User: A lysine on a target helix meets both antibody chains, forming a salt bridge with the heavy chain and hydrogen bonds with the light-chain backbone. The target is a carboxymuconolactone decarboxylase-like domain-containing protein from Hyphomicrobiales.

Target sequence: MEPVNMAIDLSNSPSIQLRAVNKEAGESFRAMRQAVMSAGPLDGRTCELIVLSSLASTGLELSFKVHALKARKAGIDKAALQHAVLVTLGAATVIMRITEALRWLEEVEAEFAHVADEG

Starting antibody Fv: VH: EVQLVESGGGLVQPGGSLRLSCAASGFTNDFYFIHWVRQAPGKGLEWVASIRMDGSYTSYADSVKGRFTISADTSKNTAYLQMNSLRAEDTAVYYCARQDLRSPGYDPSYIKDALDYWGQGTLVTVSS VL: DIQMTQSPSSLSASVGDRVTITCRASQSILIFLAWYQQKPGKAPKLLIYSFSNLQSGVPSRFSGSRSGTDFTLTISSLQPEDFATYYCQQSYRRRYTFGQGTKVEIK

Folding the sequences together gives this model.
Amino acid sequence: MEPVNMAIDLSNSPSIQLRAVNKEAGESFRAMRQAVMSAGPLDGRTCELIVLSSLASTGLELSFKVHALKARKAGIDKAALQHAVLVTLGAATVIMRITEALRWLEEVEAEFAHVADEG
Amino acid sequence: EVQLVESGGGLVQPGGSLRLSCAASGFTNDFYFIHWVRQAPGKGLEWVASIRMDGSYTSYADSVKGRFTISADTSKNTAYLQMNSLRAEDTAVYYCARQDLRSPGYDPSYIKDALDYWGQGTLVTVSS
Amino acid sequence: DIQMTQSPSSLSASVGDRVTITCRASQSILIFLAWYQQKPGKAPKLLIYSFSNLQSGVPSRFSGSRSGTDFTLTISSLQPEDFATYYCQQSYRRRYTFGQGTKVEIK
């Protein structure tokens, strides 16, 4: 088994590809995402956890790991991320998808094991 | 219009204390860090401390741990830097800056961990 | 802490020149590098985030690239308003660190 690797390759990301085809479409997509994340009364932490839960349920590994990394860097604790992954178990998401996302979260945490600067 | 305004700088003797303020206005988003970044005269930028604006998460540079305390008053959209036991090497312009924490989705190229808004700075001089 | 080493420390260039500034991280920082421009007496201004994304309002003559832990800021055709000091900054760890700066001066 190869060690867990969180290498992120941005040379051909979907956003770069969209912008290369049409600059305005790429910029409009970025603006729409920003607007959606602030569109209502839910606080920013709540919105980020909802997005993470959806990524876990849909099985989007790269997007899940990147979002989880972002959330940890934003100071959202590991237990909150675990709870966001668990919350749809048995309601909308089968156990295999949930345990897969929990494994992805452990991989992210292993990279950031030394990130917790209490200050 | 988005603004960050620092205040509270001044002249202080070594061992003294000052409290800096960073007032934020015009932000439509409530999920961000405020950072303090300082610049000694003729020198580069040095990160000092950060806080998530709900007050629940802080971090500090090793050079200021135990002497500086960052805090936030979310009702006023204001962050504070309490600086105690000041030393001559703390002399600098102190900037506050924002890091937006909302994710634009699953595309890693849109992660914006950078400091996208800066105040104009407030000068702290530590001199006997 | 992650050290960010910029080169050169200063350079002289003429309007219209292509300028390249390099920043090396002491360990992997993935994509999490930003570039800032600072003019005398002013606050820094964000140019590029996530190593290659232009901040809104930044001219297209600015670009960023990455090869491993080596990052490059390029100004394709230097303009009079581009004479300033440039800083790189890693945002991979919460304890941010900046490069020492590169001063770009008129020749």
């Amino acid at each position: 088994m190869e060690p867990v690797n969180m290498a992120i390759d941005l040379s051909n990301s979907p956003s770069i590809q969209l912008r290369a085809v049409n600059k305005e479409a790429g910029e409009s997509f970025r603006a729409m995402r920003q607007a959606v994340m602030s569109a209502g009364p839910l606080d920013g932490r709540t919105c980020e956890l909802i997005v993470l839960s959806s990524l876990a349920s849909t099985g989007l590994e790269l997007s899940f790991k990147v979002h989880a990394l972002k959330a940890r860097k934003a100071g959202i604790d590991k237990a909150a991320l675990q709870h966001a992954v668990l919350v749809t178990l048995g309601a909308a998401t089968v156990i295999m998808r949930i345990t897969e996302a929990l494994r992805w979260l452990e991989e992210v945490e292993a990279e950031f094991a030394h990130v917790a600067d209490e200050g | 219009e988005v603004q960050l305004v620092e205040s509270g700088g001044g002249l202080v003797q070594p061992g003294g204390s000052l409290r800096l303020s960073c007032a934020a206005s015009g932000f439509t988003n409530d999920f961000y860090f405020i950072h303090w970044v300082r610049q000694a005269p003729g020198k580069g930028l040095e990160w000092v401390a950060s806080i998530r604006m709900d007050g629940s998460y802080t971090s500090y540079a090793d050079s200021v741990k135990g002497r500086f305390t960052i805090s936030a008053d979310t009702s006023k959209n204001t962050a504070y830097l309490q600086m105690n036991s000041l030393r001559a090497e703390d002399t600098a312009v102190y900037y506050c800056a924002r890091q937006d924490l909302r994710s634009p989705g699953y595309d890693p190229s849109y992660i914006k961990d950078a400091l996208d808004y800066w105040g104009q700075g407030t000068l702290v001089t530590v001199s006997s | 802490d992650i050290q960010m080493t910029q080169s050169p420390s200063s350079l002289s260039a003429s309007v219209g020149d292509r300028v390249t500034i390099t920043c090396r991280a002491s360990q992997s920082i993935l994509i999490f590098l930003a570039w800032y421009q600072q003019k005398p007496g002013k606050a820094p201004k964000l140019l590029i985030y996530s190593f290659s994304n232009l901040q809104s309002g930044v001219p297209s003559r600015f670009s960023g690239s990455r090869s491993g832990t080596d990052f490059t800021l390029t100004i394709s055709s230097l303009q009079p308003e581009d004479f300033a000091t440039y800083y790189c900054q890693q945002s991979y760890r919460r304890r941010y660190t900046f490069g020492q700066g590169t001063k770009v001066e008129i020749k």

How should I read the comparisons?

Advisor: All structures are computed, and so is every verdict on whether a mutation helps, harms or leaves binding alone. Each round is compared with the reference, the best design so far. Numbering is sequential along each chain. Antibody residues are marked heavy or light, while unmarked ones, such as that lysine, K73, belong to the target.

User: What does heavy F31W do in CDR-H1?

Advisor: Computed binding stays about the same, so the reference stands. Tryptophan lies against G44, R45, E48 and I76 just as phenylalanine does, suggesting that the larger ring fits but adds little.

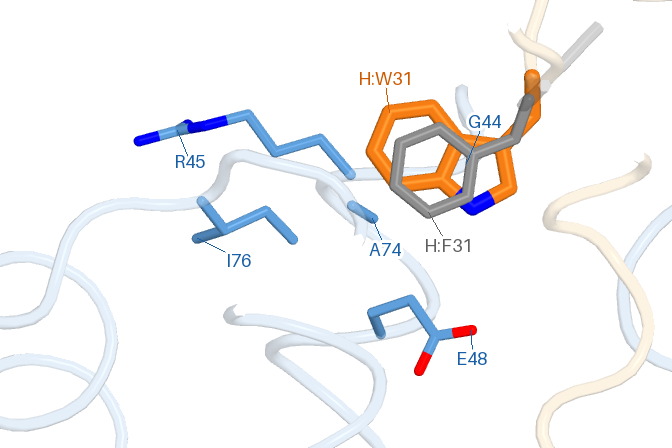
Heavy F31W beside G44, R45, E48 and I76, with the old side chain gray, the new one orange and target residues blue. Dashes in these pictures mark polar contacts in a single prediction; the text counts only contacts that most of the models share.

User: And heavy Y110E, in CDR-H3?

Advisor: Predicted affinity rises, and this becomes the reference. Tyrosine rests on S15, F29 and R30. Glutamate keeps S15 and forms salt bridges with R19 and R30, so pairing with these positive arginines probably outweighs the lost ring contacts.

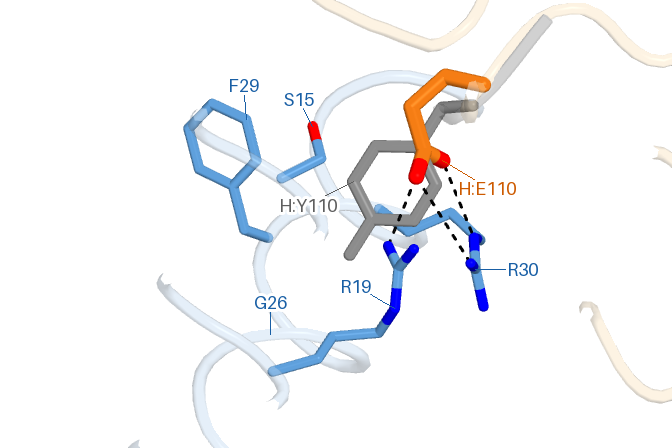
Heavy Y110E with S15, R19, F29 and R30.

User: How about heavy L101Y/S103L with light R94Q?

Advisor: Computed binding goes down sharply, and no reliable pose emerges. In the reference, heavy L101 touches A74, heavy S103 grazes E48 and K70, and light R94 in CDR-L3 hydrogen-bonds to the K73 backbone. Bulkier side chains may crowd CDR-H3, but no single mutation can be blamed.

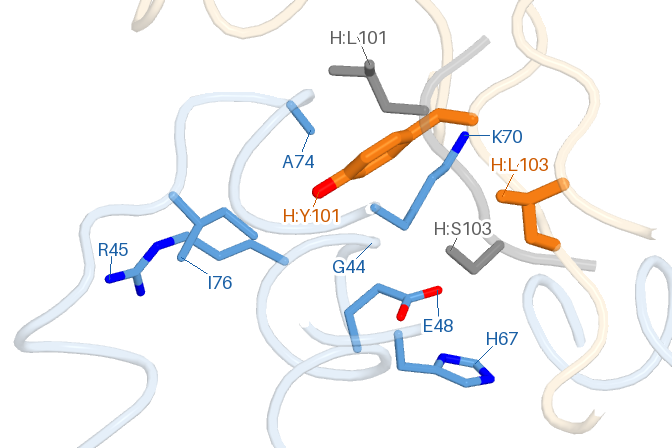
Heavy L101Y/S103L near E48, H67, K70 and A74.

User: What happens with light F32W in CDR-L1?

Advisor: Predicted affinity falls. Either ring sits against L69, while light Y92 loses its contact with F112. The larger ring may disturb nearby packing, though the contacts give no clear explanation.

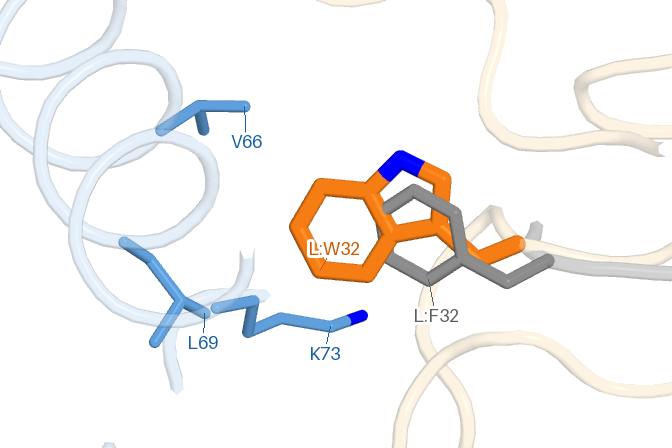
Light F32W beside V66, L69 and K73.

User: What about heavy P104Y in CDR-H3?

Advisor: There is little change in computed binding, and the mutation is not kept. Proline touches Q34, whereas tyrosine also covers R33 and M37 and hydrogen-bonds to R33 through its backbone. Losses elsewhere, between heavy D107 and S15 and between light I31 and L10, may offset that gain.

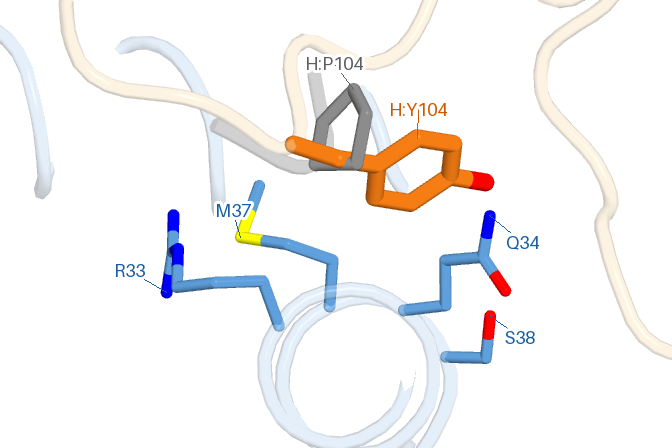
Heavy P104Y with R33, Q34 and M37.

User: And heavy Y106E, further along that loop?

Advisor: Predicted affinity falls steeply. Tyrosine lies on P14, and its backbone hydrogen-bonds to S63. Glutamate gives up both, turning to F29 and forming a salt bridge with R33. That charge pair apparently cannot replace the way tyrosine seats the loop.

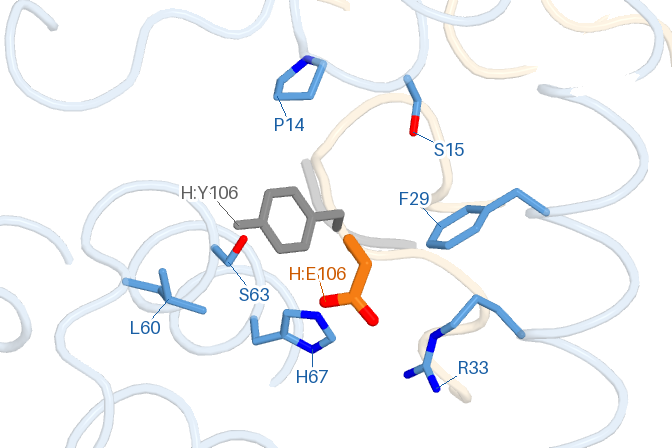
Heavy Y106E among P14, F29, R33 and S63.

User: What comes of heavy F31E/R52Y with light I31K?

Advisor: Computed binding goes far down, leaving no trustworthy pose. The mutations replace a ring against G44, R45, A74 and I76, a CDR-H2 arginine bonded to the A74 and G75 backbone, and an isoleucine on L10. Charges in place of hydrophobic contacts could be costly, as could losing those hydrogen bonds, but the effects cannot be separated.

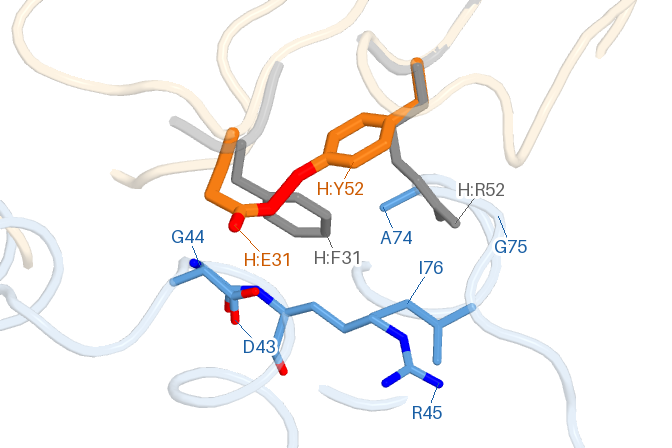
Heavy F31E/R52Y laid onto the reference pose, near G44, R45, A74, G75 and I76.

User: How does heavy Y106F fare?

Advisor: Predicted affinity falls, though less than with glutamate. Phenylalanine keeps P14 and adds F29, but the backbone bond to S63 again disappears. The ring seems to do part of the work, with the hydroxyl perhaps helping indirectly to position the loop.

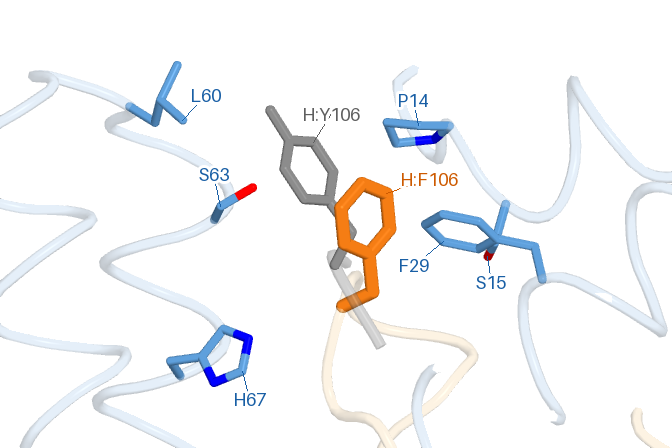
Heavy Y106F with P14, F29 and S63.

User: And light I31L in CDR-L1?

Advisor: Computed binding goes down. Isoleucine touches L10, while leucine finds no lasting partner, and heavy P108 also slips off L10. Since the two side chains are isomers, shape probably matters here.

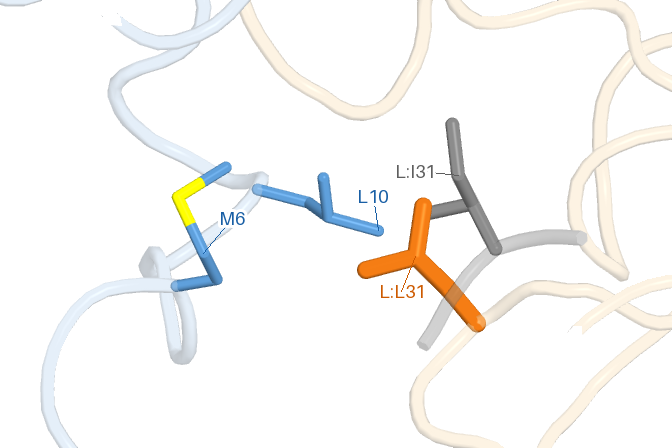
Light I31L near M6 and L10.

User: What about heavy R102L/S103T with light N53T?

Advisor: Computed binding goes up, making this the new reference. At heavy 102, arginine's hydrogen bond to S38 gives way to leucine packing against M37, G44 and E48. Heavy T103 touches H67 and bonds to E48 through its backbone, where serine makes only glancing contact. Light T53, in CDR-L2, loses asparagine's hydrogen bond to R19. A snugger CDR-H3 is a plausible cause, but the credit belongs to the set.

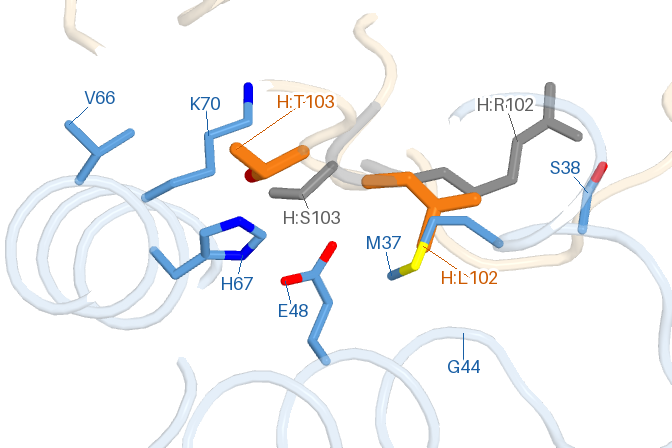
Heavy R102L/S103T among M37, S38, G44, E48 and H67.

User: And heavy I111M with light L30F/T53N?

Advisor: Predicted affinity falls. Methionine in CDR-H3 extends isoleucine's V66 contact to L69 and K70, and light N53 regains the bond to R19. However, light F30 in CDR-L1 trades P3 and L10 for A7, and heavy L102 leaves E48. The losses may outweigh the gains, with no mutation singled out.

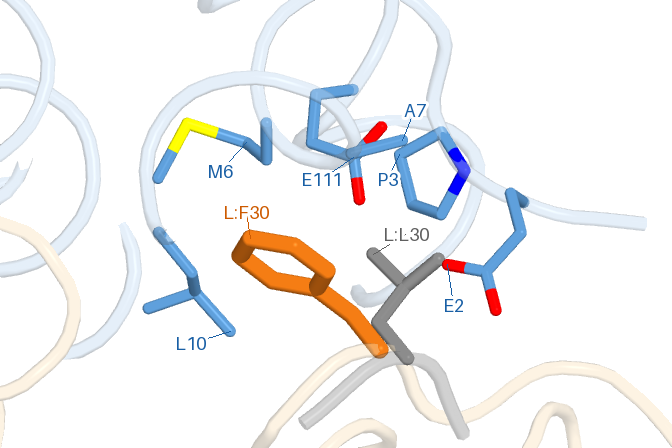
Light L30F near P3, A7 and L10.

User: What does heavy R52T/G105Y with light Y92K give?

Advisor: A large drop in computed binding. Heavy T52 lacks arginine's bonds to the A74 and G75 backbone. Tyrosine at heavy 105 meets F29 but loses glycine's backbone bond to H67. Light K92 keeps V115 while losing H114 and the backbone bond to K73. Any of these lost anchors could contribute.

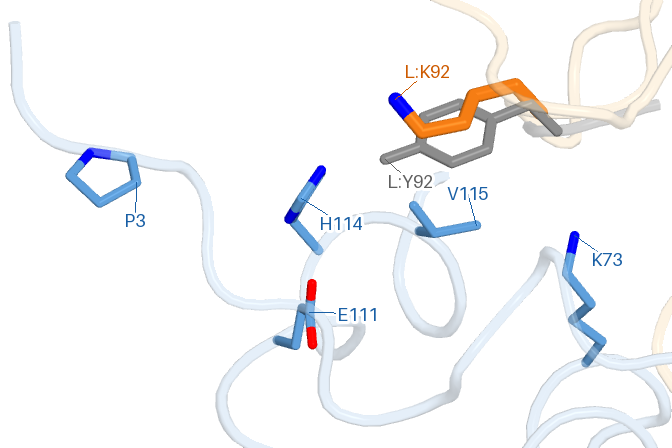
Light Y92K with K73, H114 and V115.

User: How about heavy Y57W/L101I/D107L?

Advisor: Predicted affinity falls a long way, and the pose shifts. Heavy W57 in CDR-H2 keeps G75 and exchanges A74 for F112, while heavy I101 stays on A74. Heavy D107 hydrogen-bonds to S13 and S15, which a leucine side chain cannot do, and the replacement rests on F29 instead. That loss is a likely contributor, though it is not isolated.

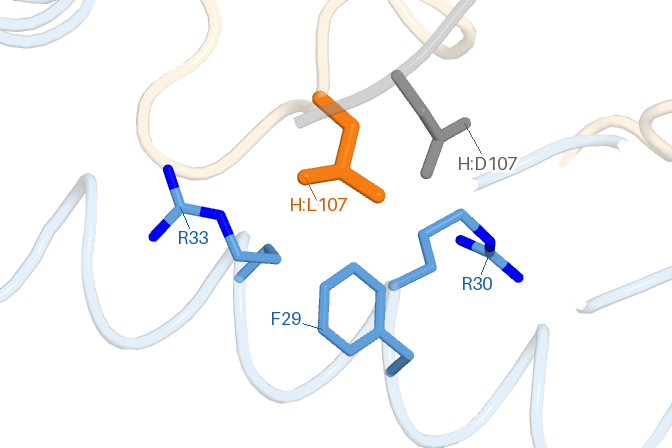
Heavy D107L near F29, R30 and R33, with the old binder laid onto the new pose.

User: What does heavy P104Y do on the current reference?

Advisor: This time predicted affinity rises, and the variant becomes the reference. Proline here already contacts R33 and Q34 and has the backbone bond to R33. Tyrosine retains these and reaches M37, while heavy T103 gains its own backbone bond to R33. Since the same mutation is neutral earlier, its value may depend on the neighboring heavy L102 and T103.

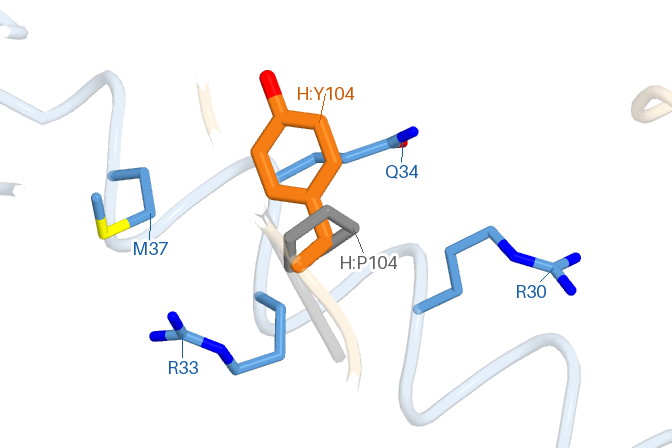
Heavy P104Y with R33, Q34 and M37.

User: And heavy F33L in CDR-H1?

Advisor: Computed binding goes down markedly. Phenylalanine sits on A74, but leucine makes no persistent contact, and heavy Y57 also loses A74. The ring probably both reaches this small target residue and supports the packing around it.

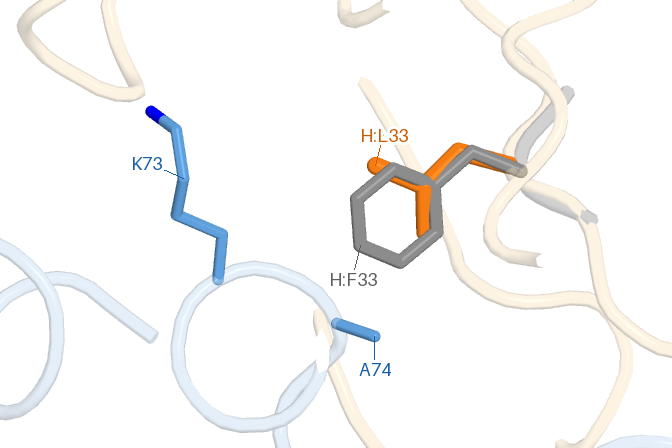
Heavy F33L near K73 and A74.

User: What about heavy D30Y/D107T/I111P?

Advisor: Predicted affinity falls heavily. Tyrosine at heavy 30, in CDR-H1, removes a like-charge encounter with D43 but also the hydrogen bond to the G44 backbone. Heavy T107 touches S63 and loses the bonds to S13 and S15. Heavy P111 moves from V66 to K70. The lost hydrogen bonds may matter, and proline could distort the loop, but their shares are unknown.

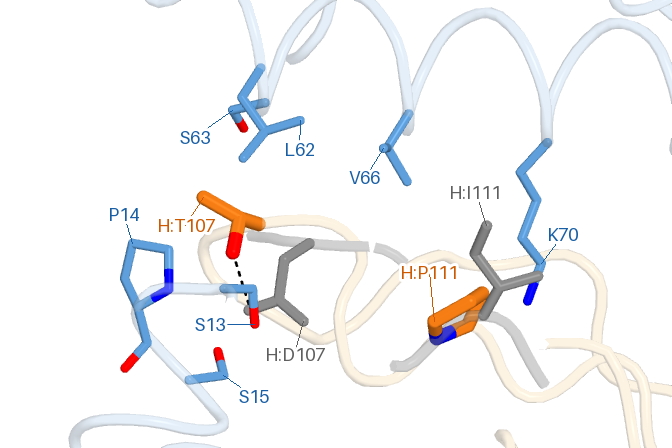
Heavy D107T/I111P among S13, S15, S63, V66 and K70.

User: Which design comes out best overall?

Advisor: The one carrying heavy R102L/S103T/P104Y/Y110E and light N53T. Its computed binding is far above that of the starting antibody, and its interface is confidently predicted.

Final sequence: VH: EVQLVESGGGLVQPGGSLRLSCAASGFTNDFYFIHWVRQAPGKGLEWVASIRMDGSYTSYADSVKGRFTISADTSKNTAYLQMNSLRAEDTAVYYCARQDLLTYGYDPSEIKDALDYWGQGTLVTVSS VL: DIQMTQSPSSLSASVGDRVTITCRASQSILIFLAWYQQKPGKAPKLLIYSFSTLQSGVPSRFSGSRSGTDFTLTISSLQPEDFATYYCQQSYRRRYTFGQGTKVEIK

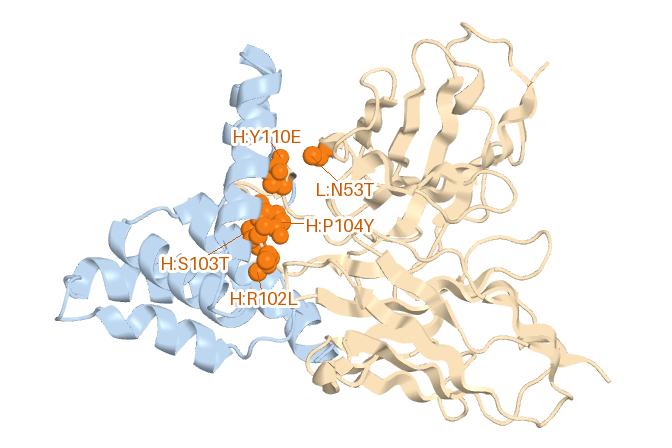
The whole final complex, with the target pale blue, the antibody pale orange and side chains that differ from the start as orange spheres.

User: So what does this target want from a binder?

Advisor: The predictions favor a CDR-H3 that matches charge in some places and packs closely in others. They support glutamate at heavy 110 facing R19 and R30, and tyrosine at heavy 106 by F29 and S63. Tyrosine at heavy 104 suits R33, Q34 and M37 when accompanied by heavy L102 and T103. Phenylalanine is preferred at heavy 33 and light 32, and isoleucine at light 31, while heavy 31 accepts either phenylalanine or tryptophan.

Heavy D107 against S13 and S15, and heavy R52 against the A74 and G75 backbone, also look worth keeping, although they change only alongside other mutations. Heavy D113 pairs with K70 and K73 in both the starting and final models but is never varied. The predictions argue against trading the heavy 106 ring for a charge, shrinking heavy 33 to leucine, enlarging light 32, or assuming that a similar side chain will keep the same fit.